# Reading a nanobody interface with an AAA domain protein

The target is an AAA domain-containing protein from Micrococcales, possibly a single domain of it.

Target sequence: MNEPRQPDGALILISAPPGTGKSTVLPHMISLARGRAVVADIDEVLEHGTLLGVKVADRSAAAIWPAYDRLWERITSFVTRSGFDMVLFAQVLDKHPAPGAGTVIGWEIDDDVRDIRLQNRQESKATIADARLDAIALRKLLPRSSIIYTSRAETPERCADALWRAVEPHLQSK

The site spans helices and loops, mixing acidic side chains with nonpolar patches. The binder is a nanobody of 114 residues.

Starting design: QVQLVESGGGLVQAEGSLRLSCLVSGDVGKFATLGWYRQAPGKQREFVARIFSNDVTIYADSVRGRFTISKDNSKKTLYLQMGSLQPEDTAVYYCRLRYRPSYWGQGTQVTVSS

The two are predicted to dock like this:
Amino acid sequence: MNEPRQPDGALILISAPPGTGKSTVLPHMISLARGRAVVADIDEVLEHGTLLGVKVADRSAAAIWPAYDRLWERITSFVTRSGFDMVLFAQVLDKHPAPGAGTVIGWEIDDDVRDIRLQNRQESKATIADARLDAIALRKLLPRSSIIYTSRAETPERCADALWRAVEPHLQSK
Amino acid sequence: QVQLVESGGGLVQAEGSLRLSCLVSGDVGKFATLGWYRQAPGKQREFVARIFSNDVTIYADSVRGRFTISKDNSKKTLYLQMGSLQPEDTAVYYCRLRYRPSYWGQGTQVTVSS
Repeated sequence: MNEPRQPDGALILISAPPGTGKSTVLPHMISLARGRAVVADIDEVLEHGTLLGVKVADRSAAAIWPAYDRLWERITSFVTRSGFDMVLFAQVLDKHPAPGAGTVIGWEIDDDVRDIRLQNRQESKATIADARLDAIALRKLLPRSSIIYTSRAETPERCADALWRAVEPHLQSK
Repeated sequence: QVQLVESGGGLVQAEGSLRLSCLVSGDVGKFATLGWYRQAPGKQREFVARIFSNDVTIYADSVRGRFTISKDNSKKTLYLQMGSLQPEDTAVYYCRLRYRPSYWGQGTQVTVSS
């Protein structure tokens, strides 16, 4: 057998606390990828926050959480084993969906900017405090060289540019 | 359904030690995080400690150096080793599993007498 093996694509995670701007940046990242990578947010499989008719934020949804995790494990595996790179926006994680192979890039903004954004969404003080704990966790989980900071002055387009520059060296495709 | 059951609370004299346990039952996602919170009489519930799957820990300043959070994944159990206890540590201690909504245990009372 003399056919060359197809190399697996890379999985790159962009990990950030709630309120950092993942949904705002996502369409610009898709545009920058220009078909070189599948770009997604981990919440994209939800239909108005539901899966199989159940809101995943509801406590009654506990039975579907393992299925939700398995769904993403299968999606990421199908994409990368087909030879496509994938960029996936996710919350602050202590484990990758694809063990041992992925690159994780952290994304940070100023704490007070994130607080204000979550306050504007009418989030509770407890939720805002949790997001700050996630930011602390990100700094502990990742080396500083793997964390991209974007300032309050940056537009969503410029945030996407900074994130894409961090992602691009890790892509398998050219 | 997810359930969290705390145990190990009780009455202890100042400078004493206690070990709290939290048994996590039910089917939960890989990406959920576990932690301890407490609520003293007349006060809001406050963060105590959090642990990640790679054993990175975060502590509230008021407990750093005195409390140690740990877990045993094979037993689905979260622990809080509390040392050098003071009357100010008197509270109901809650185990928390955080994902989309939080799950809370029913709490275990810790009372530190002077």

Numbering runs sequentially along each chain, without antibody conventions. Every structure is modeled, and every binding outcome is computed rather than measured. Each variant is made from, and compared with, the best design so far, called the working design. Substitutions always refer to the binder.

## CDR2 and CDR3 contacts

Claim: the I58Q variant and the working design bind about equally. True or false?

Prediction: False; the variant binds far worse. In CDR2, I58 rests against target I136 and A137. A polar amide probably suits this nonpolar helix face poorly, though the variant yields no reliable pose to inspect.

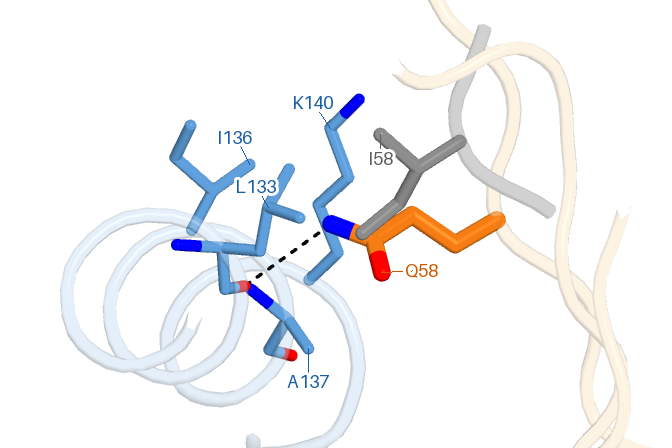
I58Q near target L133, I136, A137 and K140, with the old side chain gray, the new one orange and target residues blue. In every panel, a dashed line is a polar contact in that particular model; the discussion ignores those that don't recur across predictions.

Is the R100Y variant the better binder?

Prediction: No, it is far worse. In CDR3, R100 forms a salt bridge with target D43, hydrogen-bonds to target Y68 and touches target V56. The variant cannot be placed with confidence, but losing the positive charge is a likely cause.

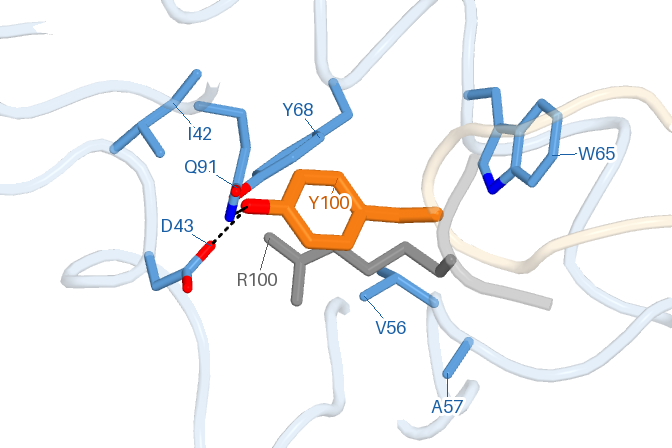
R100Y near target D43, V56 and Y68.

## The CDR1 edge

Does K30S disrupt association with the target?

Prediction: No, association is essentially unaffected. K30 makes a salt bridge with target E73 and a backbone hydrogen bond to target D69. Serine gives these up and lies against target K95, suggesting that the salt bridge is dispensable. The starting design stays.

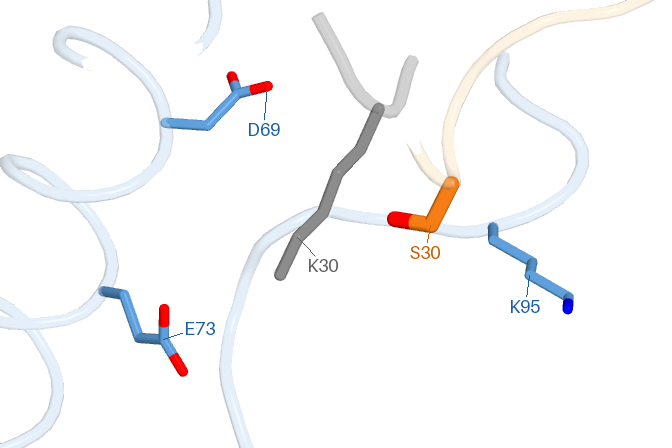
K30S near target D69, E73 and K95.

## CDR2 across helix and loop

Is F52N+S53A+I58L worth pursuing for binding?

Prediction: No, it binds far worse. F52 lies against target D94, A137 and L141, S53 hydrogen-bonds to target D94, and I58 covers the neighboring helix face. The variant removes a ring and a hydroxyl while reshaping a nonpolar side chain. Its pose is uncertain, and no single substitution can be blamed.

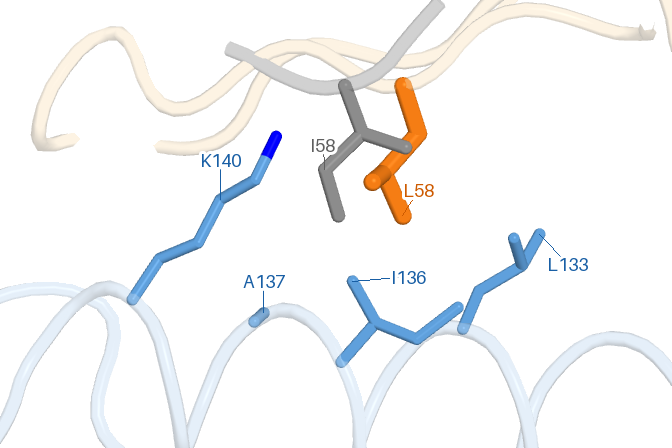
I58L near target L133, I136 and A137.

Would F52P+V56P+Y99S strengthen the binder's grip?

Prediction: No, it weakens the grip greatly. Besides the F52 contacts, this puts at risk binder V56 against target K140 and L141, and CDR3's Y99 against target W65. No dependable pose emerges. Lost aromatic surface and prolines straining CDR2 are both plausible causes.

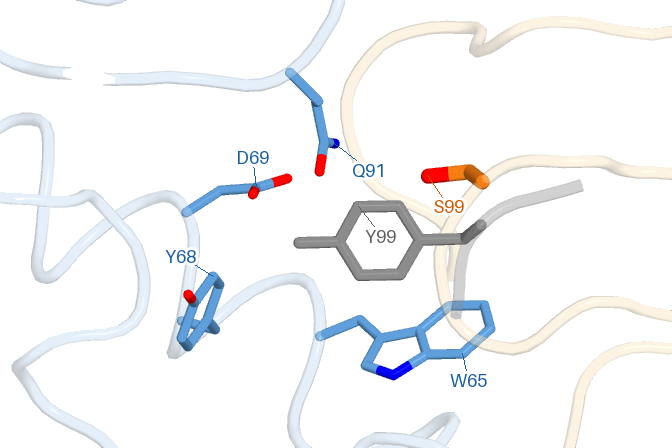
Y99S, overlaid on the earlier design's pose, near target W65, Y68 and D69.

Does V56F confer improved recognition of the target?

Prediction: No, recognition worsens sharply. The binder's compact valine sits against target K140 and L141. Phenylalanine is also nonpolar, so its bulk may be the problem, although the modeled complex is too uncertain to show a clash.

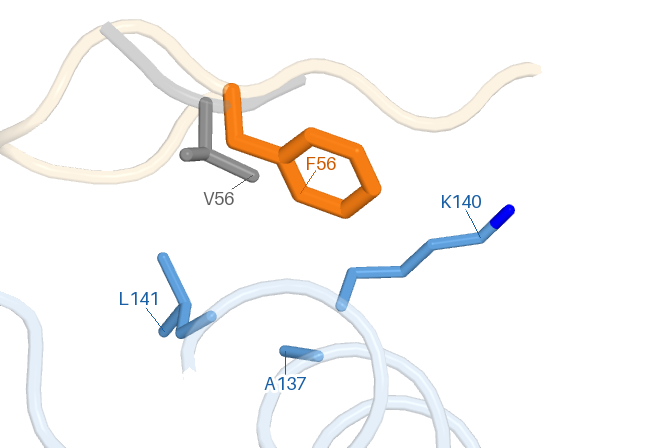
V56F near target A137, K140 and L141.

Claim: the S53R variant and the working design bind about equally. True or false?

Prediction: False; the variant binds worse. S53 hydrogen-bonds to target D94 through both side chain and backbone, and touches target K95. Arginine might pair with the aspartate, but it is long and brings positive charge near the lysine. Without a trustworthy pose, this explanation remains tentative.

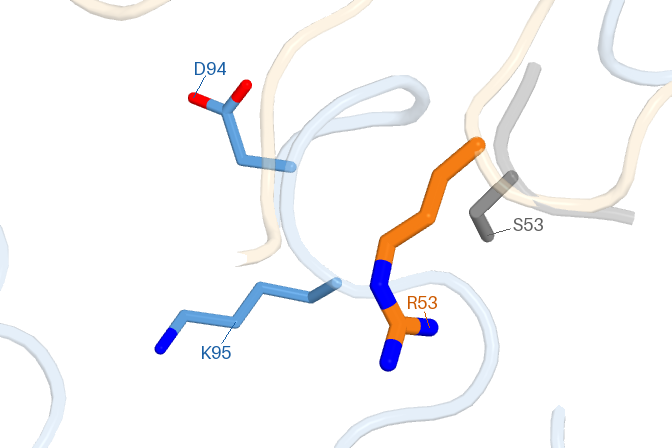
S53R near target D94 and K95.

## CDR3 and the W65 surface

Is K30R+Y99M+P101A the better binder?

Prediction: No, it is comparable. R30 keeps the salt bridge to target E73, and M99 takes over tyrosine's contact with target W65. A101 still meets target A57 and D58 but loses proline's contact with W65. Some contacts of binder F31 and S53 also lapse, apparently at little net cost.

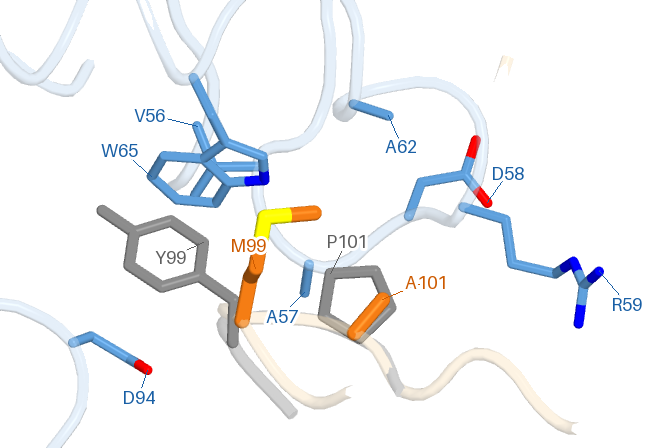
P101A and Y99M near target A57, D58 and W65.

Does R100H disrupt association with the target?

Prediction: Yes, association is weakened, and the pose is unresolved. Histidine is shorter than arginine and mostly uncharged. Together with R100Y, this suggests that target D43 calls for a long, positively charged partner.

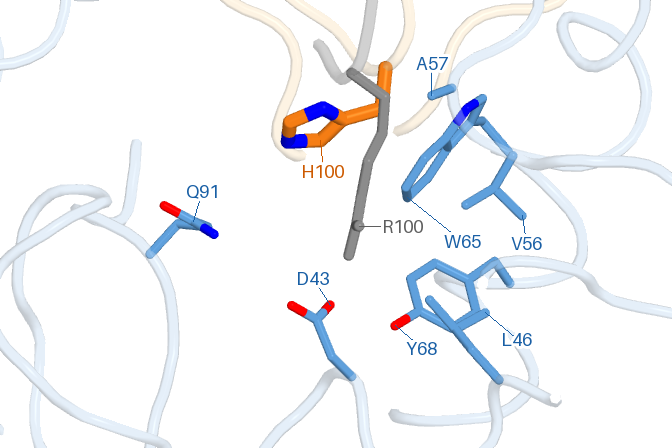
R100H near target D43, V56 and Y68.

Is D27R+Y103F worth pursuing for binding?

Prediction: Not for binding; it is about unchanged. In CDR1, R27 keeps aspartate's contact with target P66 but approaches the like-charged target R70. In CDR3, F103 loses tyrosine's hydrogen bond to the backbone of target R59, yet still lies against R59 and W65 and adds target A62. These effects may be small or may offset each other. The starting design remains the working design.

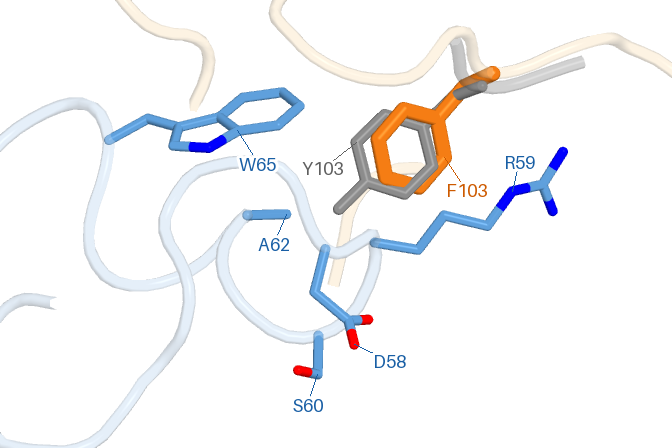
Y103F near target R59, A62 and W65.

Would S53N+P101Y strengthen the binder's grip?

Prediction: Yes, it strengthens binding. N53 retains a hydrogen bond to target D94. Y101 keeps proline's contacts with target A57 and D58 and trades W65 for R59. The broad ring may cover this loop better, but neither substitution is tested alone. Both enter the working design.

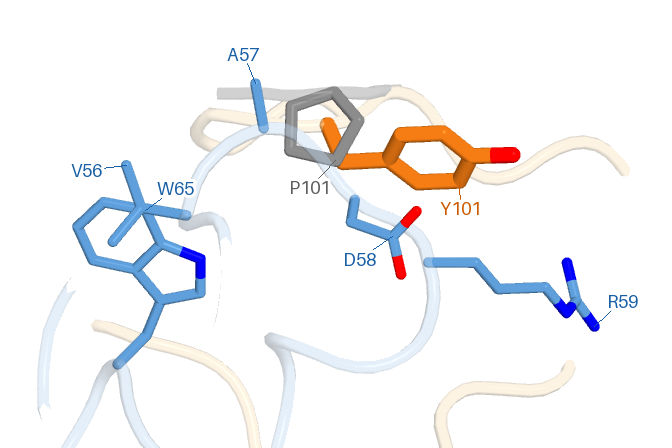
P101Y near target A57, D58, R59 and W65.

## Around target L93 and D134

Does F31N+F52Y+N53S confer improved recognition?

Prediction: Yes, recognition improves greatly. In CDR1, N31 exchanges phenylalanine's contact with target L93 for contact with D94 and a hydrogen bond to the K95 backbone. Y52 keeps the ring against target A137, leaves D94, meets L93 and hydrogen-bonds to the side chain and backbone of target D134. The restored S53 only grazes the target.

Adding a hydroxyl while preserving aromatic packing is an attractive explanation, though the credit belongs to the set. This variant becomes the working design.

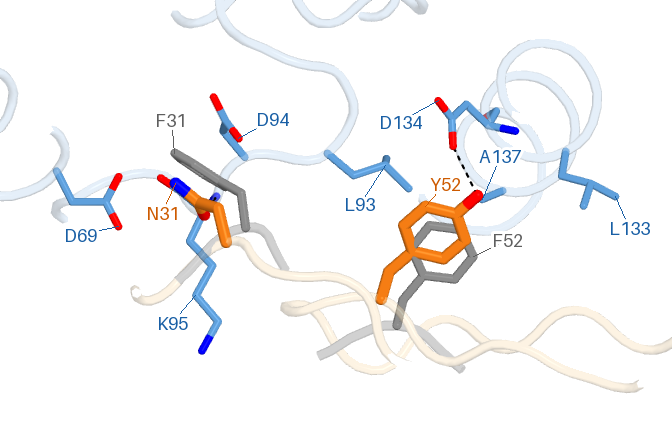
F52Y and F31N near target L93, D94, K95, D134 and A137.

## The loop and helix around target R59 and W65

Claim: the Y101K variant and the working design bind about equally. True or false?

Prediction: False; the variant binds worse. Y101 covers target A57, D58 and R59, whereas lysine meets target V56 and A57 and forms no salt bridge with D58. Binder Y103 also loses its hydrogen bond to the R59 backbone. A ring seems to suit this loop better than a flexible, charged chain.

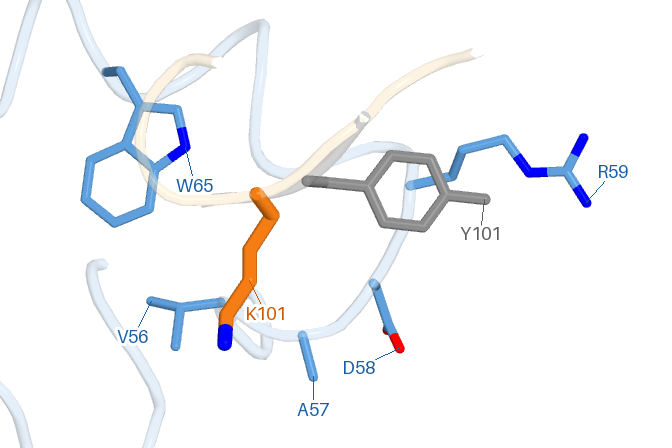
Y101K near target V56, A57, D58 and R59.

Is the G29H variant the better binder?

Prediction: Yes, it is better. In CDR1, G29 hardly reaches target P66 and D69. Histidine settles against target W65 and hydrogen-bonds to D69, probably filling space that glycine leaves empty. Binder Y99 loses its own bond to D69, while binder R100 gains contact with target Q91. G29H is carried forward.

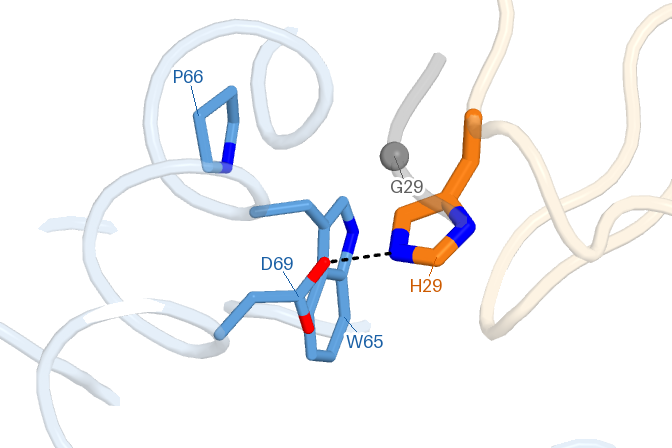
G29H near target W65, P66 and D69.

## CDR2 on the helix around target A137

Does Y52K+V56A disrupt association with the target?

Prediction: Yes, severely. Y52 packs against target L93, D134 and A137 and hydrogen-bonds to D134 and the helix backbone, while binder V56 touches target A137 and K140. No credible pose remains. Lysine could in principle pair with D134, but both substitutions shed packing surface, and either may be responsible.

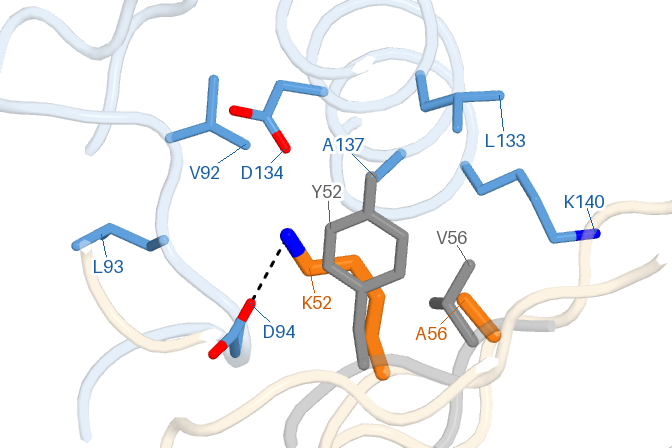
Y52K and V56A near target L93, D134, A137 and K140.

Is S53N+I58P worth pursuing for binding?

Prediction: No, it binds far worse, with no well-defined pose. S53 merely brushes target K95, whereas I58 lies across target L133, I136 and A137. Since asparagine at 53 is tolerated in an earlier variant, proline is the likelier cause, perhaps by removing packing and distorting the strand.

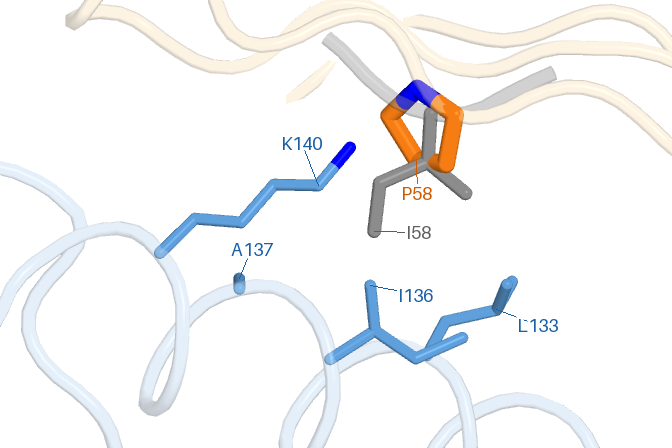
I58P near target L133, I136 and A137.

## What the target wants

The best design carries G29H+F31N+F52Y+P101Y. It is predicted to bind far better than the start, with a confidently modeled interface.

Final design: QVQLVESGGGLVQAEGSLRLSCLVSGDVHKNATLGWYRQAPGKQREFVARIYSNDVTIYADSVRGRFTISKDNSKKTLYLQMGSLQPEDTAVYYCRLRYRYSYWGQGTQVTVSS

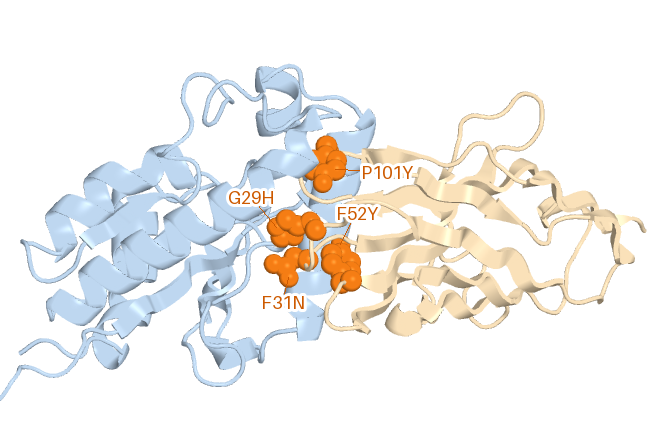
The final complex, with the target pale blue, the binder pale orange and side chains that differ from the start as orange spheres.

The predictions favor positive charge facing the target's aspartates. Binder R100 pairs with target D43 and D94. Binder R50, R96 and R98 converge on target D130, with R50 and R98 also reaching D134, although none of these three is varied.

Against the target helix from L133 to K140, they favor closely fitting side chains: isoleucine at binder 58, valine at 56 and an aromatic at 52, where tyrosine adds hydrogen bonds. Around target W65 they favor rings, namely histidine at binder 29, which also bonds to D69, and tyrosine at 101. Binder positions 27, 30, 99 and 103 appear more tolerant, and the best design has small polar residues at 31 and 53.

The predictions argue against replacing binder R100 with a neutral ring, making 58 polar, adding bulk at 56, or placing arginine at 53 or lysine at 101. Prolines in CDR2 and the loss of the ring at 52 also look risky, though both are seen only in combined substitutions.